# Nanobody mutations against an ASCH domain-containing protein

Our target is an ASCH domain-containing protein from Thalassospira: MTFPTKAISIRQPWCHHILFDGKDIENRDWQTTYRGPVLIHASASFDGYAADRRAFVAKHPESHLGGIVGMVEITDCVSSSTSEWFYGRFGFVLRNPIPLDFIPCKGALGFFTPVFNRSLLQVRSEAA

Our starting nanobody, numbered sequentially along the chain: QVQLVESGGGLVQPGGSLRLSCAASGRGARIPFFFALAWFRQAPGQGLEAVATISVMFGITYYADSVKGRFTISRDNSKNTLYLQMNSLRAEDTAVYYCAAARGSYDGFLYWGQGTLVTVSS

Modelled complex:
């Protein structure tokens, strides 16, 4: 398996929904011509109330904030879609989510190349 | 687009009970796809008050002190409907009740129903 160098930062719990719950759109205010695999970086920021963050961390002790959590393929960038996950100005269409072992690293805006030891990249072997 | 429609309001005596419903419909309106759902109310001549909130992923609830122990927020994902069970109603609960929904914690409640009137009167 070949791992991409490109990443995109996404707030939890939306990374979880992409990797495990069939979320097939990443909503953005900007568009892209990029098509291909991208690492999913879980933002240090959580999209939820403090109690929701605590519940999320308790339920998913192997899943953290502030690092690589998986990868996915971007297959299209749309301004309209019938997906119930689409509600932004633009949507990146996602396919083939793959959970990866967590690797802490800094995020950045837009697409970026995260800095970490790439030998740590590994498909998560079994769900807990 | 997202549509929220409240129902179940009406006239009820003090001490009585009432259940409000909020049906969500339209593109992107499935309840699991929101961050949070809430009931707000506005009495005549008063400001808007948040009554009850439920976070969608874990079902964590918040209630205004004025309704704790009397009101219960809940949802039924299969019916795509939010509920407010109101027990031990008081005259000060008289208000127009609004259903509202939020996509994320930073965006606030951007989708609103038109409201349903609850009158508590002896």
């Amino acid at each position: 398996m070949t791992f991409p160098t490109k990443a995109i930062s996404i707030r939890q719990p939306w990374c979880h929904h992409i990797l495990f719950d069939g979320k097939d759109i990443e909503n953005r205010d900007w568009q892209t011509t990029y098509r291909g695999p991208v690492l999913i970086h879980a933002s240090a920021s959580f999209d939820g109330y403090a109690a929701d963050r605590r519940a999320f961390v308790a339920k998913h002790p192997e899943s953290h904030l502030g690092g690589i959590v998986g990868m996915v393929e971007i297959t299209d960038c749309v301004s309209s879609s019938t997906s119930e996950w689409f509600y932004g100005r633009f949507g990146f269409v996602l396919r083939n989510p793959i959970p990866l072992d967590f690797i802490p690293c800094k995020g950045a805006l837009g697409f970026f190349t995260p800095v970490f030891n790439r030998s740590l990249l590994q498909v998560r072997s079994e769900a807990a | 687009q997202v549509q929220l429609v409240e129902s179940g309001g009406g006239l009820v005596q003090p001490g009585g009970s009432l259940r409000l419903s909020c049906a969500a419909s339209g593109r992107g309106a499935r309840i699991p796809f929101f961050f949070a759902l809430a009931w707000f109310r506005q009495a005549p001549g008063q400001g808007l008050e948040a009554v009850a909130t439920i976070s969608v992923m874990f079902g964590i609830t918040y209630y205004a002190d004025s309704v704790k122990g009397r009101f219960t927020i809940s949802r039924d994902n299969s019916k795509n409907t939010l509920y407010l069970q109101m027990n031990s109603l008081r005259a000060e609960d008289t208000a127009v009740y609004y259903c509202a929904a939020a996509r994320g914690s930073y965006d606030g409640f951007l989708y609103w129903g038109q409201g349903t009137l609850v009158t508590v009167s002896s």

Every structure and binding change you meet here is a computational prediction, not a measurement.

## F33H and F58T

The variant with F33H in CDR1 and F58T in CDR2 is predicted to preserve affinity. H33 still lies against target E84 and W85, and adds a hydrogen bond to the E84 backbone. T58 hydrogen-bonds to target D52 but gives up A55 and F56, while binder I60 loses its packing. New polar contacts may offset lost nonpolar ones. The start remains our incumbent, the best design so far.

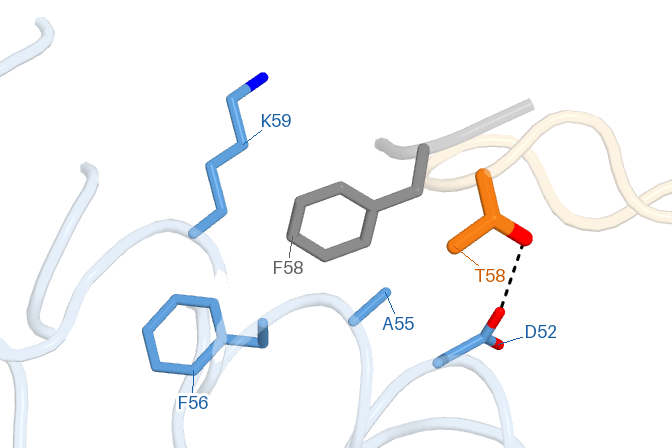
Here is F58T beside target D52, A55 and F56, with the old side chain gray, the new one orange and target residues blue. Throughout, dashed lines are the polar contacts of just the one model drawn; the discussion ignores those that don't recur across predictions.

## F33Q

Consider F33Q. Relative to the incumbent, predicted affinity is about the same. The phenylalanine rests on target E84 and W85, but the glutamine design cannot be placed reliably, so contacts don't explain the tie. We keep F33.

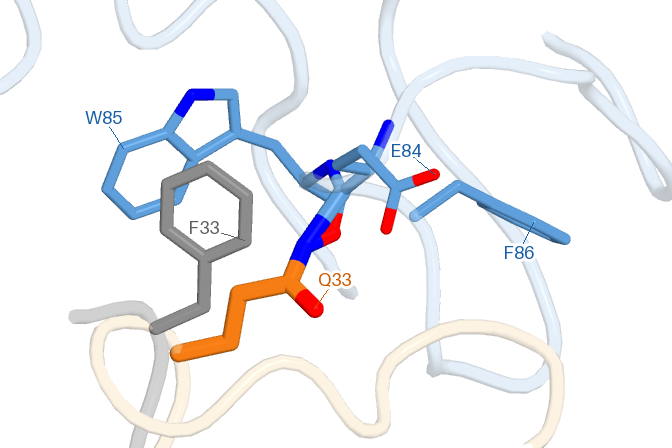
F33Q appears beside target E84, W85 and F86.

## G28N

When you put G28N into CDR1, predicted affinity rises. Glycine only grazes target E84, whereas asparagine hydrogen-bonds to the backbone of target F86. An amide suits the exposed backbone of a loop, and probably gives CDR1 an extra anchor. This design becomes the incumbent.

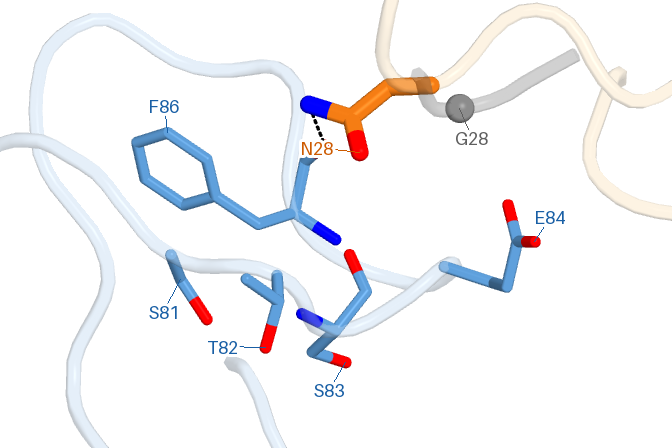
G28N is drawn with target S83, E84 and F86.

## F35L

The binder is altered by F35L in CDR1, and its modelled grip stays much as it was. Leucine keeps phenylalanine's contact with target W14 but leaves G48 and Y49. Binder Y106 picks up both, perhaps compensating, although binder S105 loses its hydrogen bonds to target D47. We keep F35.

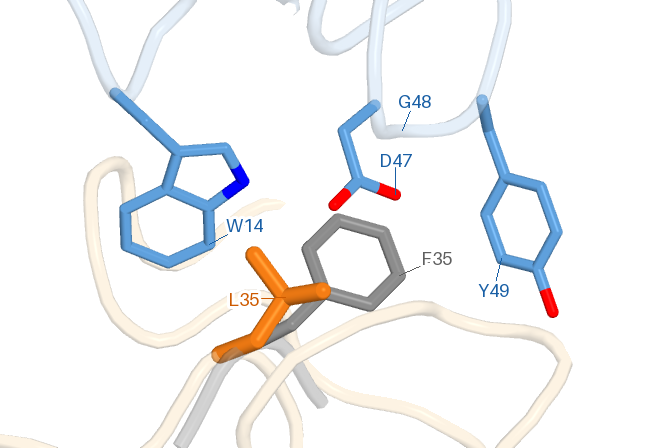
F35L sits among target W14, G48 and Y49.

## R103I

Next is R103I, in CDR3. The predicted verdict: a large loss. Arginine lies against target Y87, and the isoleucine design has no dependable pose. A shorter, branched side chain may be a poor substitute for arginine's reach and flat, charged tip beside an aromatic ring. R103 stays.

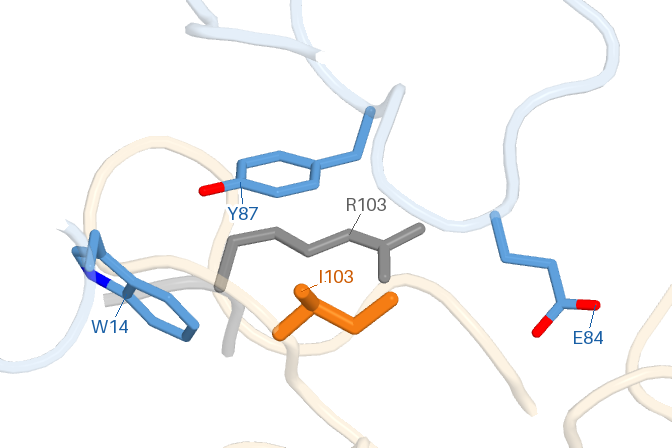
Here is R103I with target W14, E84 and Y87.

## R103T and Y106E

The CDR3 variant with R103T and Y106E is predicted to lower affinity sharply. In the incumbent, R103 meets target Y87, and Y106 meets target R11 and D47. Both large side chains are replaced, and the resulting pose is too uncertain to divide the blame. Neither mutation goes forward.

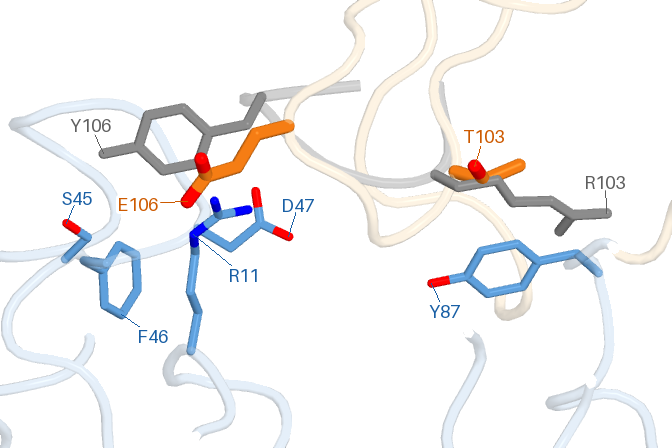
R103T and Y106E are laid onto the earlier pose, beside target R11, D47 and Y87.

## F58R

Consider F58R, in CDR2. Computed affinity falls far below the incumbent's. F58 leans on a target helix at A55, F56 and K59. We have no trustworthy pose for arginine, but a positive charge plausibly suits neither that nonpolar patch nor the lysine. We keep F58.

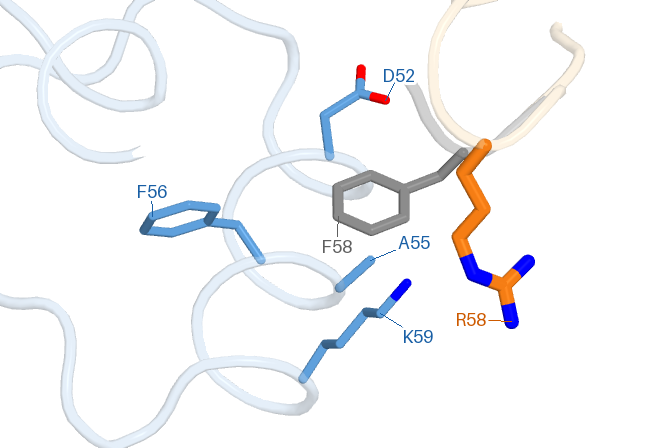
F58R is laid onto the earlier pose, beside target A55, F56 and K59.

## F33T

When you put F33T into CDR1, predicted affinity falls. Threonine still touches target E84 but no longer reaches W85, and binder T53 slips off target Y49. This short, branched side chain probably covers too little of the tryptophan. The incumbent stands.

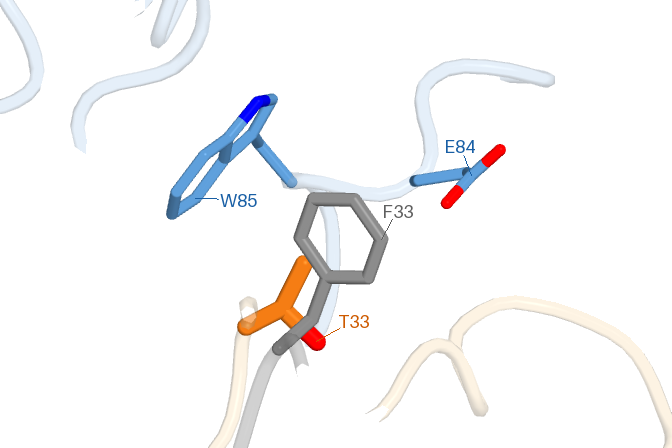
F33T is shown with target E84 and W85.

## S55T

The binder is altered by S55T in CDR2, and its modelled grip tightens greatly. Threonine keeps serine's hydrogen bond to target D52 and adds packing against Y49 and D52. Target Y49 also gains contact with binder S105 while easing away from binder T53. The added methyl group probably fills a small gap without sacrificing the hydroxyl. Our incumbent now carries G28N and S55T.

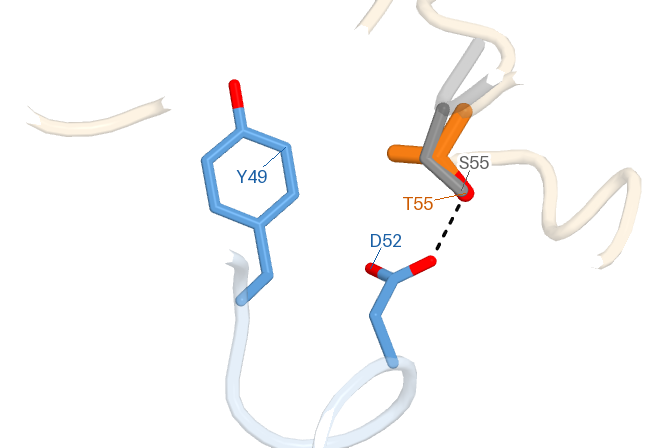
S55T appears next to target Y49 and D52.

## T53Y and S105R

Now T53Y in CDR2, with S105R in CDR3. The predicted verdict: a large loss. Y53 presses on target Y49, which threonine only brushed, and binder Y62 loses its contacts with target Y49 and D52. R105 keeps most of serine's contacts, except the side-chain hydrogen bond to target D47. The new tyrosine may crowd out Y62, but we cannot separate the mutations. Both are dropped.

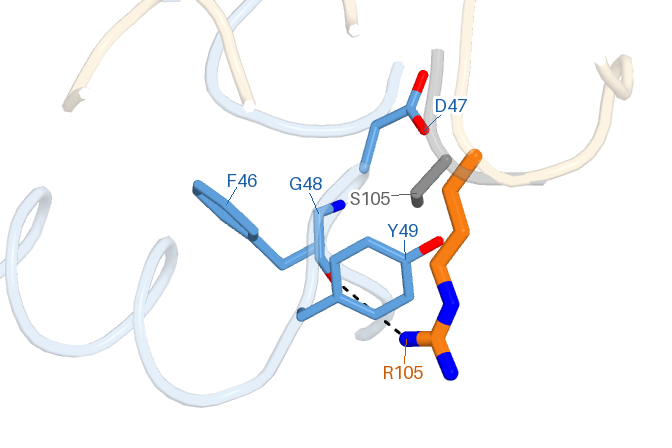
S105R is drawn with target D47, G48 and Y49.

## F35S

The CDR1 variant F35S is predicted to weaken binding greatly. Serine reaches target G48 but loses Y49, and binder M57, I60 and Y62 also shed contacts. New contacts elsewhere in CDR1 apparently don't compensate. Since leucine is tolerated, this position probably needs hydrophobic bulk. F35 stays.

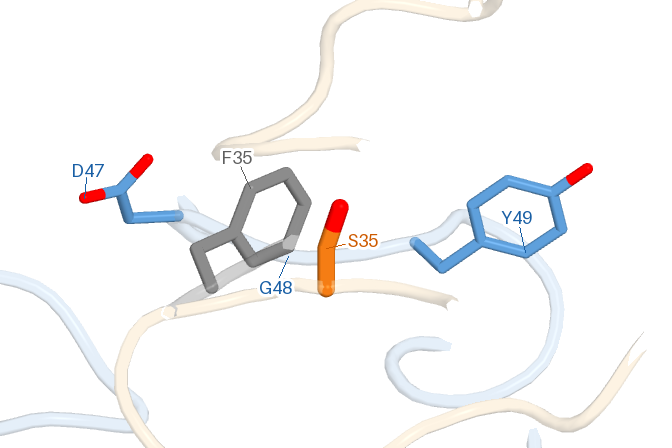
Here is F35S beside target D47, G48 and Y49.

## T53N and Y62I

Consider T53N with Y62I, both in CDR2. Relative to the incumbent, expected affinity is much lower. T53 hardly meets target Y49, whereas Y62 rests against it and hydrogen-bonds to target D52. Isoleucine's side chain cannot make that bond, so Y62I is a suspect, but paired mutations and an uncertain pose leave the cause open. We keep neither.

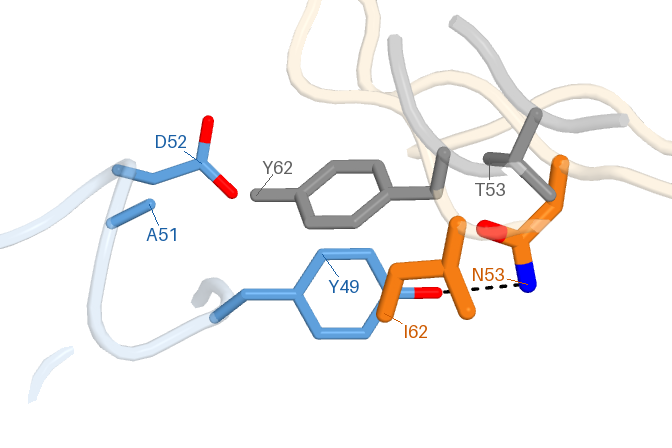
T53N and Y62I appear with target Y49, A51 and D52.

## S105N

When you put S105N into CDR3, predicted affinity falls steeply. Asparagine keeps the backbone hydrogen bond to target D47 and the contacts with G48 and Y49, but trades serine's side-chain bond to D47 for packing. Its amide may fit awkwardly against this loop, though the contacts don't explain so large a drop. The incumbent stands.

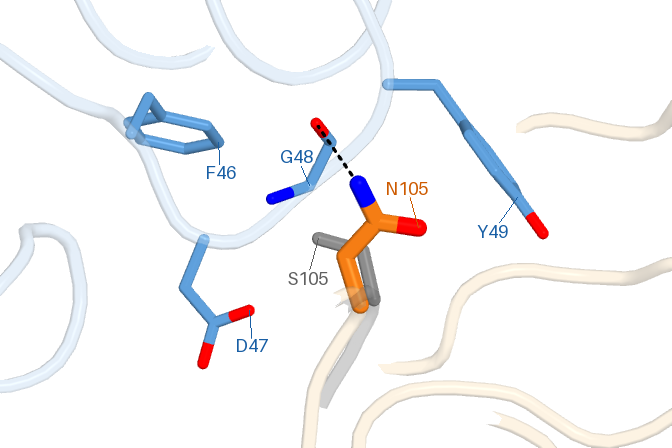
S105N sits beside target D47, G48 and Y49.

## F33Y and S105K

The binder is altered by F33Y in CDR1 and S105K in CDR3, and its modelled grip becomes far tighter. Y33 lies on target E84 and W85, as phenylalanine does. K105 keeps the backbone hydrogen bond to target D47 and the packing on G48 and Y49, while binder Y106 gains contact with target S45.

Notice that serine's other hydrogen bonds are gone, so they appear dispensable. Lysine's charge may suit the nearby aspartate, although no salt bridge appears. Both mutations join the incumbent.

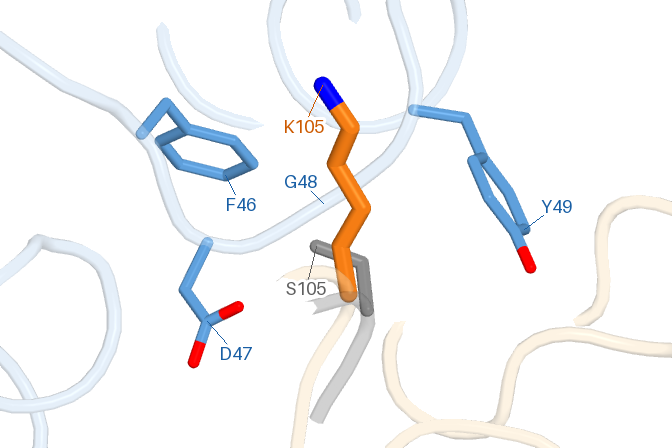
S105K is shown with target D47, G48 and Y49.

## R30I and Y106D

Take R30I in CDR1, with Y106D in CDR3. The predicted verdict: a large loss. I30 retains arginine's contact with target E84. D106 forms a salt bridge with target R11, but loses tyrosine's contacts with S45 and D47 and puts a negative charge near D47. Repulsion and lost packing may outweigh the bridge, though R30I could contribute too. Neither is kept.

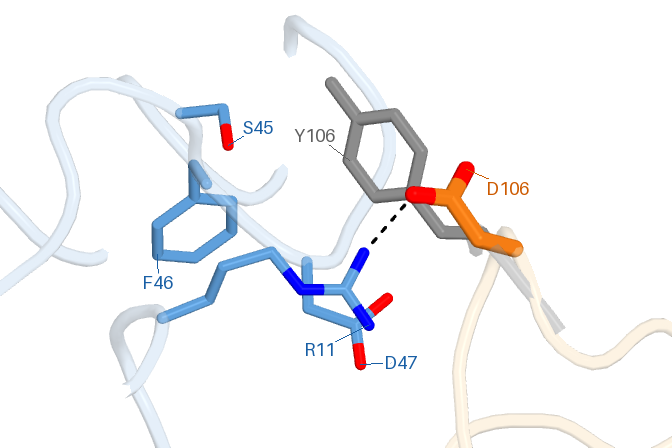
Y106D is drawn among target R11, S45 and D47.

## Y33F

The CDR1 variant Y33F is predicted to preserve affinity. Either ring rests on target E84 and W85, so the hydroxyl seems to add little. Because this design retains K105, it points to S105K as the main source of the earlier paired gain. The incumbent keeps Y33.

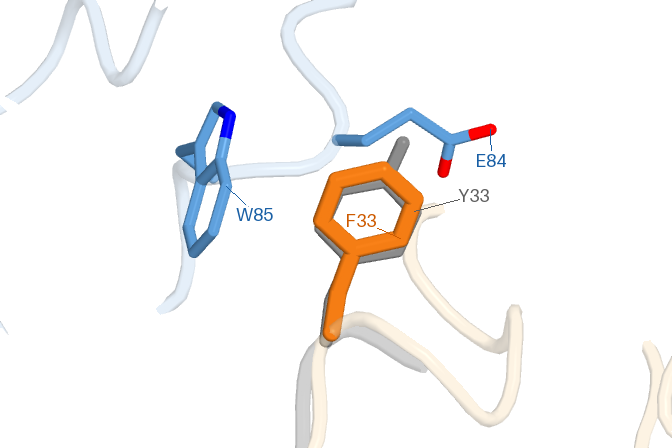
Y33F appears beside target E84 and W85.

## G28N, F33Y, S55T and S105K together

Our best design carries these mutations. Its modelled interface is confident, and it is predicted to bind far better than the start.

Its sequence is: QVQLVESGGGLVQPGGSLRLSCAASGRNARIPYFFALAWFRQAPGQGLEAVATITVMFGITYYADSVKGRFTISRDNSKNTLYLQMNSLRAEDTAVYYCAAARGKYDGFLYWGQGTLVTVSS

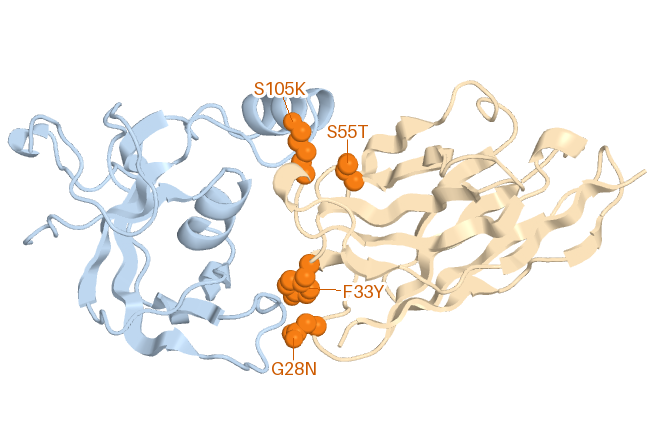
The whole complex shows the target in pale blue and the binder in pale orange, with side chains that differ from the start as orange spheres.

So what does this target want? Around its Y49 and D52, the predictions favor a binder with hydrophobic bulk at 35, threonine at 55 and, less certainly, tyrosine at 62. Along the target's helices, they favor retaining the nonpolar M57, F58 and I60, although only 58 was varied.

At the target loop from S83 to Y87, they favor binder asparagine at 28 to bond with the backbone, and arginine at 103. Binder position 33 accepts phenylalanine, tyrosine or even glutamine. Beside target D47, they favor lysine at 105 and probably tyrosine at 106.

They disfavor threonine at binder position 33, serine at 35, arginine at 58, isoleucine at 103 and asparagine at 105. Acidic residues at 106 and larger side chains at 53 also look worth avoiding, though that evidence comes only from paired mutations.